Side-chain changes in a nanobody modelled against a toxin-antitoxin protein

The binder covered a β-strand near the target's N-terminus, together with parts of a second strand and nearby helices, a surface mixing aromatic and aliphatic side chains with acidic ones. The target was the cytotoxic translational repressor of a toxin-antitoxin stability system from Candidatus Kaiserbacteria, and the binder was a 125-residue nanobody. Nothing was measured in the laboratory: all structures were computed, and each effect was judged from the predicted interface.

Target sequence: MEWTFFFSQQAEKFLAHRHLPDTFAIEPVRRAIQKLMGEVVAVDLRKTSGKWVNCYRVRTGKVRVIFSINFERYHVLIEVVDNRGSVYR

Starting nanobody: DVQLVESGGGLVNPGGSLRLSCAASGRTDSISITGWFRQAPGKEREFVVAIYSNGSTKDAVSLEGRFTISRDNAKNTVYLQINSLRPEDTAVYYCASTPLYIVAPQLPVEYFDYWGQGTLVTVSS

Modelled complex:
Amino acid sequence: MEWTFFFSQQAEKFLAHRHLPDTFAIEPVRRAIQKLMGEVVAVDLRKTSGKWVNCYRVRTGKVRVIFSINFERYHVLIEVVDNRGSVYR
Amino acid sequence: DVQLVESGGGLVNPGGSLRLSCAASGRTDSISITGWFRQAPGKEREFVVAIYSNGSTKDAVSLEGRFTISRDNAKNTVYLQINSLRPEDTAVYYCASTPLYIVAPQLPVEYFDYWGQGTLVTVSS
């Protein structure tokens, strides 16, 4: 089974404005999924709360990605992509 | 809504080339992906190639790079260049678009909301 990734407008615009490929967000999320499925993977993964309840956050280097998963349909929704401490206009 | 109109289909000899056009109108600023699909007689509609709003492209691996997609933003038109045509490329070619930014190994037909009428490409045998 292969995963389908959907990007929010914020995530799409962040990547476009920074001239970053979608793999910039997808690769950390793939590692997070492996860990959630029980594989031994070194990844900074946490569940989120508040506004982002029922989501996960993955960090790698300067990147933070907030996403949600439908394990039955193999869908991932990438909600937020940003850099730690970055302000974007 | 978005309207798509294909053109450029026709009869070509094997080894030839053809350029198809897909002119978009309406709410074209909402388009995230424009793709080309094709349907040969007796077969399911299949993904050929797509271009994203950010300019990146994706093609079906089995097509060996013979299909190239490009875009002219001033004309709201997407092109499909087909080279080294073979009889098995005979099909109705469809342009389609979606407002969704989707990444998957093959882009499924069901995620595309707007479709053109199709243009027939016939490669003589």

Residues are numbered sequentially along each chain, without an antibody numbering scheme. Each variant was made from, and compared with, the baseline, meaning the best design up to that point. All changes were in the binder, in CDR3 unless stated otherwise.

1. Y101Q replaced a tyrosine that shared a backbone hydrogen bond with target Phe7, lay against Phe7, Glu12 and Asp22, and hydrogen-bonded to Asp22. Predicted affinity was far lower. No reliable pose emerged, suggesting that a flexible amide could not substitute for the broad aromatic ring.

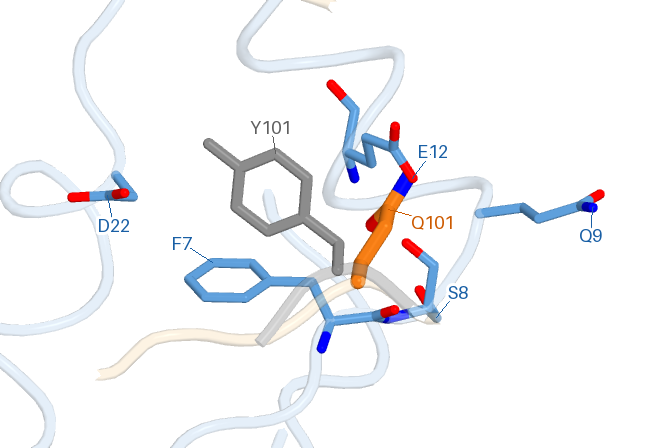
Y101Q, overlaid on the baseline pose near target Phe7, Glu12 and Asp22, with the old side chain gray, the new one orange and target residues blue. These views use one predicted model apiece and draw its polar contacts as dashes; only those that persist from model to model count as bonds in the text.

2. P105T altered a proline resting against Glu2, in a target loop. Predicted binding was essentially unchanged, and the baseline stayed. Threonine kept the contact while binder Leu100 settled against target Phe6, so the proline ring appeared dispensable.

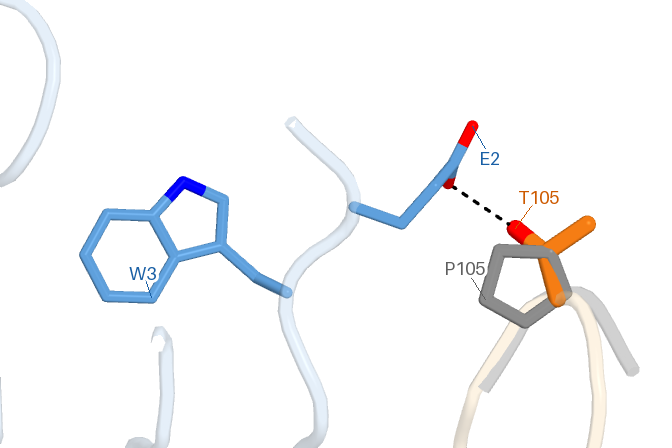
P105T beside target Glu2 and Trp3.

3. V103I enlarged a valine that was backbone-bonded to target Phe5 and nestled among Phe7, Asp22 and Ile26. The variant was predicted to bind more weakly. Isoleucine kept the same partners, so the contacts did not explain the loss, although the space may have been too snug for an extra carbon.

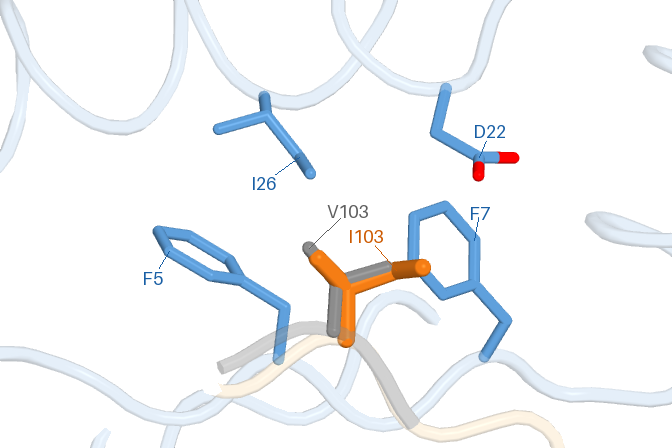
V103I among target Phe5, Phe7, Asp22 and Ile26.

4. L100I/A104W changed a leucine that only grazed target Phe6 and an alanine lying against Thr4. The pair was predicted to diminish binding sharply. The complex could not be modelled with confidence. Tryptophan may have been too bulky beside the target strand, but its effect was not separated from that of Ile100.

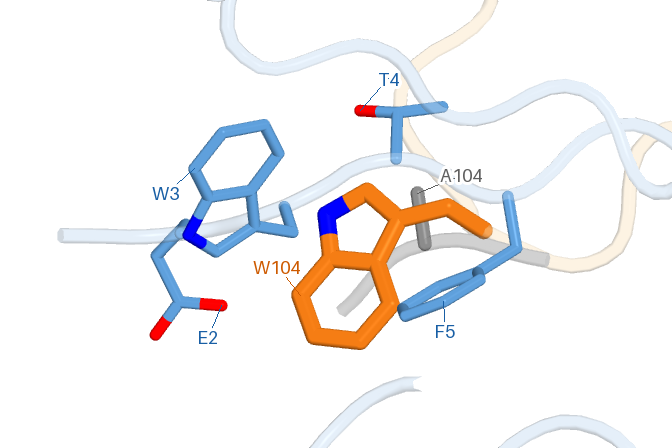
A104W near target Glu2, Trp3, Thr4 and Phe5.

5. P105S/Y111N replaced the proline beside target Glu2 and a tyrosine that contacted Phe6 and hydrogen-bonded to His75. Predicted affinity was higher, and this became the baseline. Ser105 formed a hydrogen bond to Glu2, Asn111 retained Phe6 but lost His75, and binder Leu100 closed against Phe6. A small hydroxyl suits an acidic partner, though neither change could be credited alone.

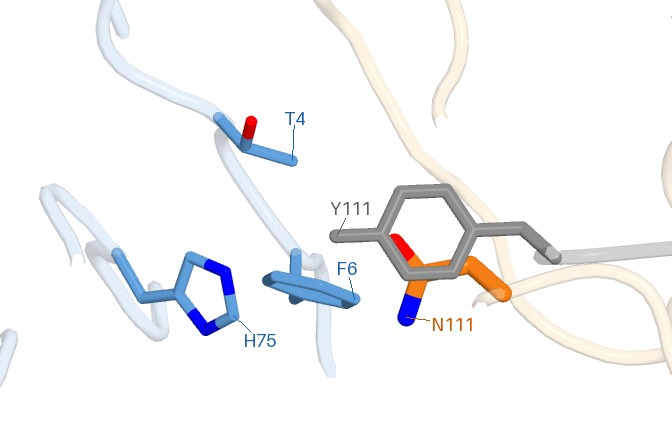
Y111N near target Thr4, Phe6 and His75.

6. L100E/S105P altered the leucine against target Phe6 and the serine bonded to Glu2. This variant was predicted to bind far more weakly. Glu100 hardly reached Phe6, and proline touched Glu2 without a hydrogen bond. Placing a charge beside an aromatic ring and giving up the bond could both have contributed.

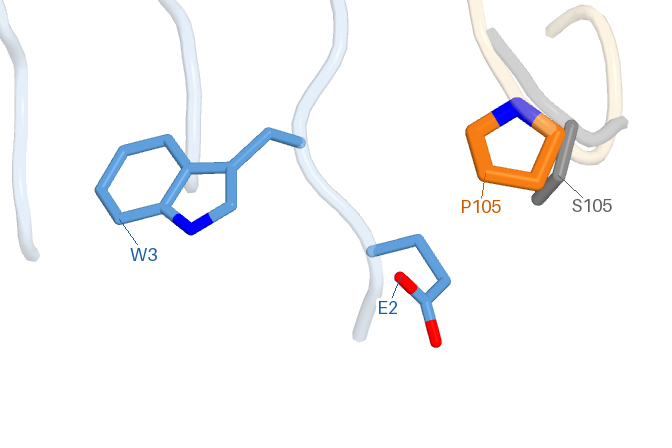
S105P beside target Glu2 and Trp3.

7. V103R/A104F changed the valine among target Phe7, Asp22 and Ile26 and the alanine against Thr4. Predicted affinity fell steeply. No dependable pose was found. Two large side chains may have obstructed the close approach needed for backbone pairing with Phe5, even with Asp22 nearby as a possible partner for arginine.

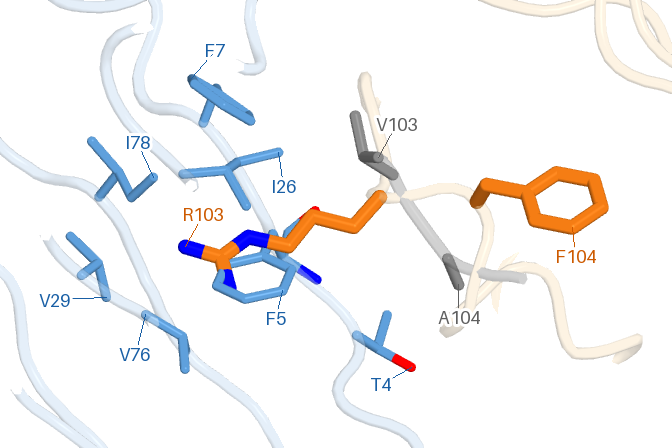
V103R/A104F, overlaid on the baseline pose near target Thr4, Phe5, Phe7 and Ile26.

8. S53T/V103I combined a change at a CDR2 serine, which had no stable target contact in this baseline, with one at the valine beside target Phe7, Asp22 and Ile26. Together they were predicted to diminish binding greatly. Thr53 likewise made no lasting contact, and Ile103 kept valine's partners. The direction agreed with variant 3, but the contacts did not account for the larger loss.

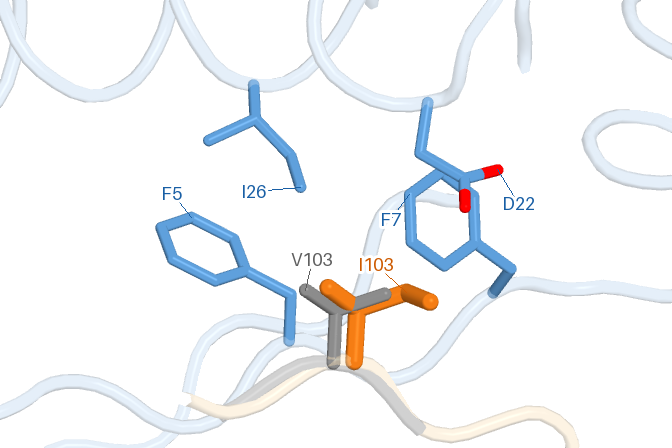
V103I with target Phe5, Phe7, Asp22 and Ile26.

9. L100Y put an aromatic ring in place of the leucine against target Phe6. Predicted affinity was lower. Tyrosine touched both Phe6 and Leu77, so wider contact did not by itself bring a gain, and the cause of the loss was unclear.

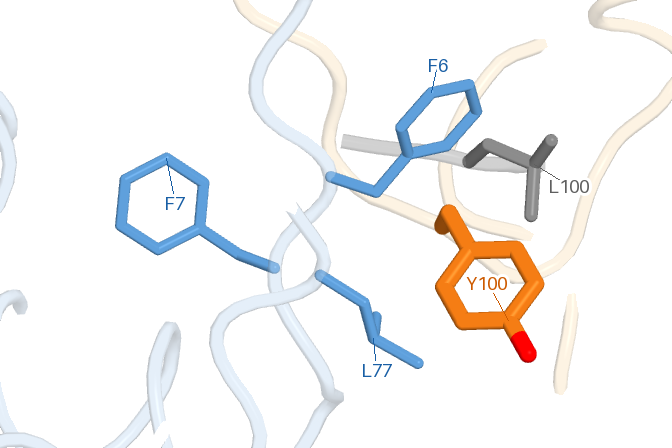
L100Y near target Phe6, Phe7 and Leu77.

10. Y101N/N111Y replaced the tyrosine spanning target Phe7, Glu12 and Asp22 and the asparagine against Phe6. Much weaker binding was predicted. The binder had no trustworthy placement. Removal of the ring at 101 was the likelier cause, given variant 1, although this pair could not establish it.

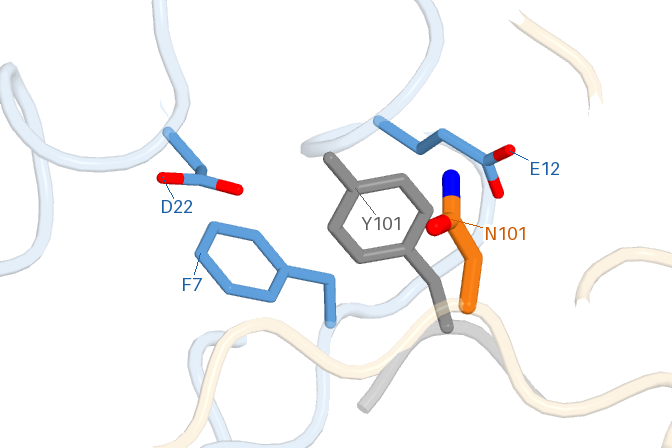
Y101N, overlaid on the baseline pose near target Phe7, Glu12 and Asp22.

11. L100W/E110D changed the leucine against target Phe6 and a glutamate with no persistent target contact. The combination was predicted to diminish binding. Trp100 reached Phe6, Phe7, Ser8 and Leu77, and Asp110 formed a salt bridge with target Arg73, while binder Tyr101 lost its hydrogen bond to Asp22. The added contacts looked favorable and left the decline unexplained.

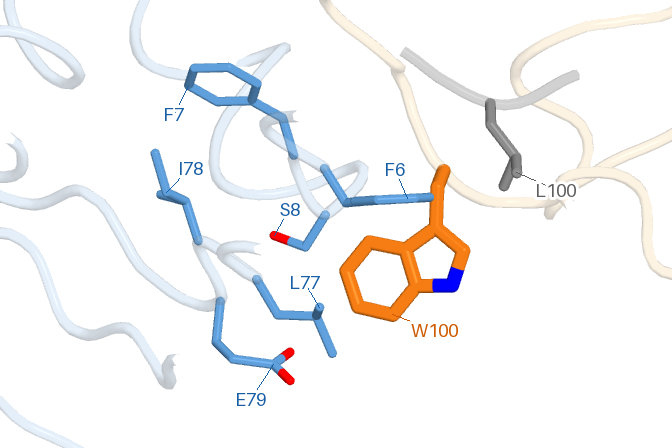
L100W near target Phe6, Phe7, Ser8 and Leu77.

12. Y101N, on its own, replaced the tyrosine against target Phe7, Glu12 and Asp22. Predicted affinity was again far lower. No credible pose was obtained. This change was therefore sufficient for a loss like that of variant 10, probably because a short polar side chain could not cover the surface beneath the ring.

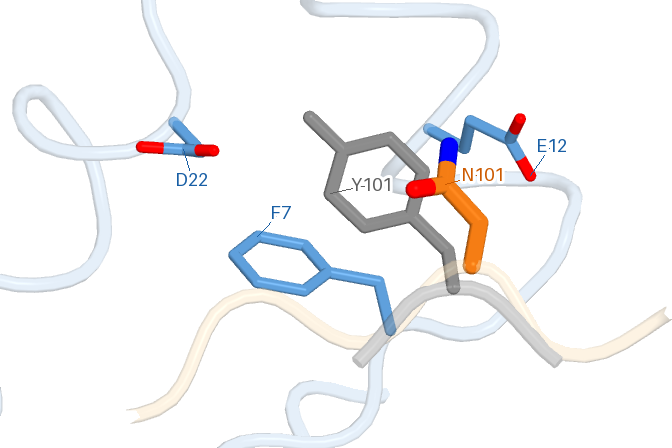
Y101N, superimposed on the baseline pose beside target Phe7, Glu12 and Asp22.

13. L100W/P108K altered the leucine against target Phe6 and a proline that only brushed Thr4. The variant was predicted to bind more tightly and became the baseline. Trp100 spread over Phe6, Phe7, Ser8 and Leu77, while Lys108 had no steady partner. Binder Ser30 gained a backbone hydrogen bond to target Gln9, Tyr101 lost its bond to Asp22, and Asn111 drew away from Phe6. Because tryptophan made the same contacts in variant 11, the accompanying change evidently mattered, perhaps through loop shape or charge.

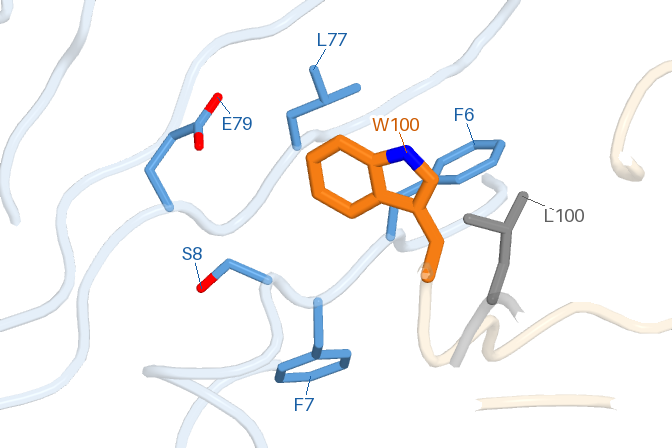
L100W with target Phe6, Phe7, Ser8, Leu77 and Glu79.

14. W100L/V103H replaced the tryptophan covering target Phe6, Phe7, Ser8 and Leu77 and the valine among Phe7, Asp22 and Ile26. A large drop in affinity was predicted. The pose became uncertain. Since earlier baselines had accommodated Leu100, the larger, more polar histidine was the more probable cause, though it was not tested alone.

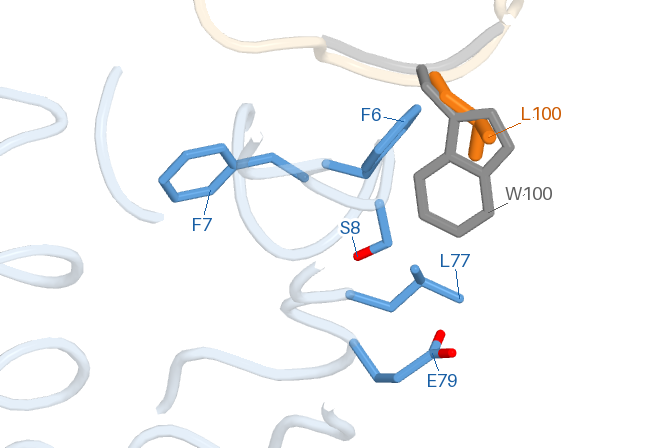
W100L, overlaid on the baseline pose near target Phe6, Phe7, Ser8 and Leu77.

15. P99E/Y101E changed a proline in marginal contact with target Gln9 and the tyrosine against Phe7 and Glu12. These changes were predicted to diminish binding severely. No well-defined complex resulted. Besides removing the ring, they brought negative charge toward target Glu12 and Asp22, which would be expected to repel it.

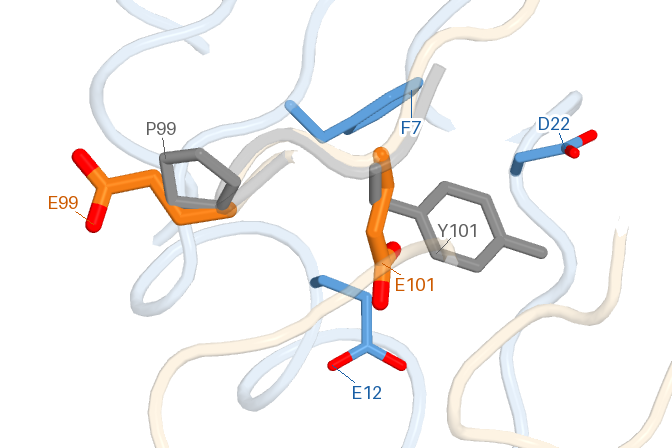
P99E/Y101E, overlaid on the baseline pose near target Phe7, Glu12 and Asp22.

16. N111Y restored the starting residue where asparagine now scarcely touched target Phe6. The change was predicted to boost binding and was carried forward. Tyr111 lay against Thr4 and Phe6 and hydrogen-bonded to Thr4. Elsewhere, binder Ser32 and Ser53 bonded to target Glu12, and Tyr101 regained its bond to Asp22. The ring probably covered strand surface that asparagine could not reach, suggesting that variant 5 may have gained despite Y111N.

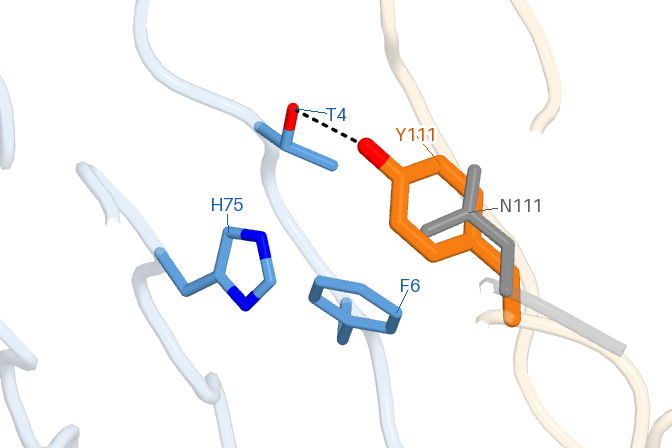
N111Y near target Thr4, Phe6 and His75.

17. Y101L substituted an aliphatic side chain for the tyrosine that contacted target Phe7 and Glu12 and bonded to Asp22. The variant was predicted to bind much more weakly. Leucine preserved the backbone bond and the contacts with Phe7 and Glu12, but lost Asp22. Hydrophobicity alone thus seemed insufficient, leaving the ring or its hydroxyl as the missing feature.

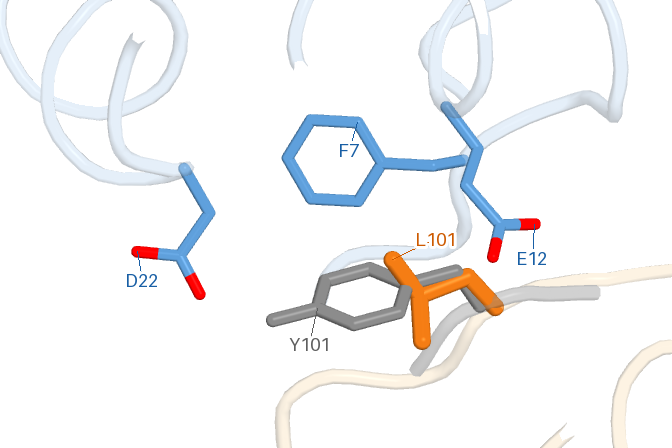
Y101L beside target Phe7, Glu12 and Asp22.

18. I33V/Y101F shortened a CDR1 isoleucine with no stable target contact and removed the hydroxyl from the tyrosine against target Phe7, Glu12 and Asp22. Predicted affinity rose, and both changes entered the baseline. Val33 had no steady partner either, and Phe101 kept the backbone bond and the contacts with Phe7 and Glu12, without Asp22. Binder Asp29 gained a backbone hydrogen bond to target Gln9, while Ser32 and Ser53 released Glu12. Leucine had made the same contacts at 101, so the flat ring appeared to be what mattered, although the gain could not be assigned to either change.

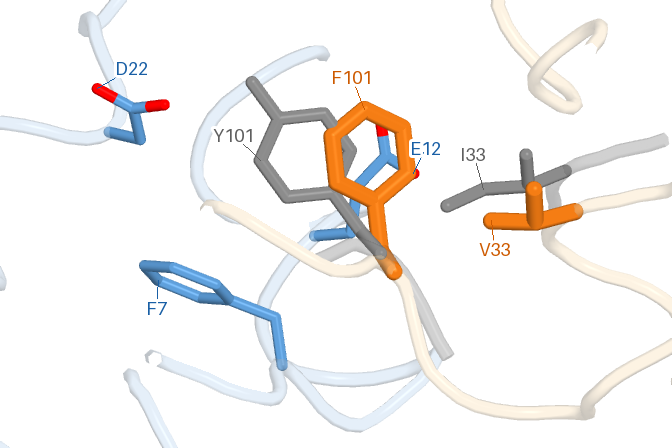
I33V/Y101F, with target Phe7, Glu12 and Asp22.

19. Y111F removed the hydroxyl from a tyrosine that hydrogen-bonded to target Thr4 and lay against Thr4, Phe6 and His75. Predicted affinity was about the same, and the baseline was retained. Phenylalanine kept the ring contacts without the hydrogen bond, and binder Ser32 bonded to target Gln9. Here too the ring seemed more important than its hydroxyl.

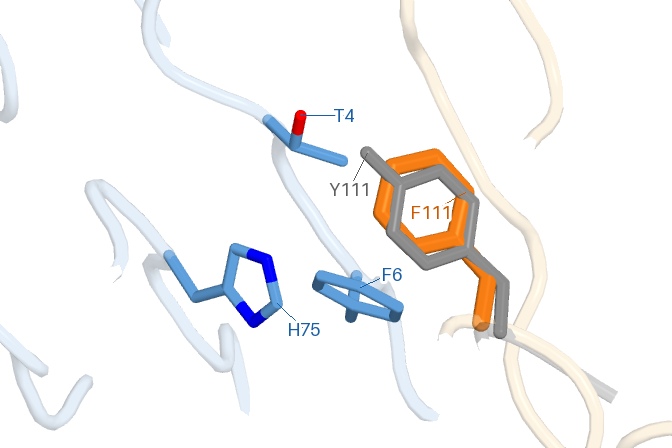
Y111F near target Thr4, Phe6 and His75.

The best design overall was variant 18, which differed from the start by I33V/L100W/Y101F/P105S/P108K. Its interface was modelled with confidence, and it was predicted to bind far more tightly than the starting nanobody.

Final nanobody: DVQLVESGGGLVNPGGSLRLSCAASGRTDSISVTGWFRQAPGKEREFVVAIYSNGSTKDAVSLEGRFTISRDNAKNTVYLQINSLRPEDTAVYYCASTPWFIVASQLKVEYFDYWGQGTLVTVSS

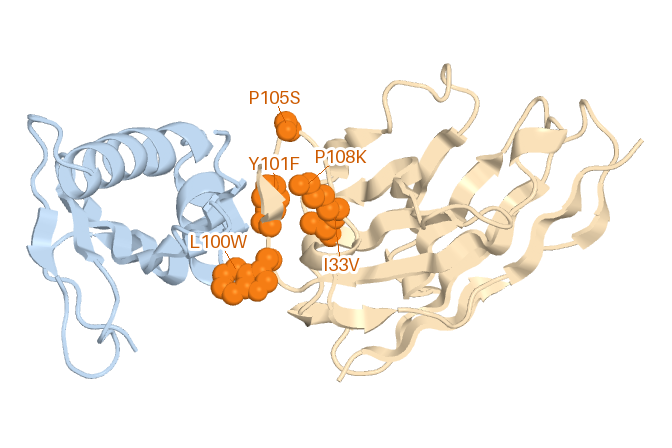
The final complex, with the target pale blue, the binder pale orange and the side chains that differ from the start shown as orange spheres.

The predictions favored a CDR3 paired with the target strand, through backbone hydrogen bonds from binder position 101 to Phe7 and from 103 to Phe5. Position 101 called for an aromatic ring against target Phe7 and Glu12, with the hydroxyl optional. Position 103 favored valine beside Phe7, Asp22 and Ile26, where even isoleucine lowered predicted affinity. Target Phe6 was covered by binder Trp100, Ile102 and a ring at 111, either tyrosine or phenylalanine. Trp100 also reached Leu77, but improved the prediction only in combination with Lys108. At the margins, the best design kept alanine at 104 against target Thr4, with hydrogen bonds from Ser105 to Glu2 and, through the backbone, from Asp29 to Gln9.

The predictions argued against non-aromatic residues at 101 and larger ones at 103. Bulky residues at 104 and glutamate at 99 or 100 also appeared unfavorable, although they were tested only alongside other changes. Additional contacts, even a salt bridge, did not reliably raise predicted affinity.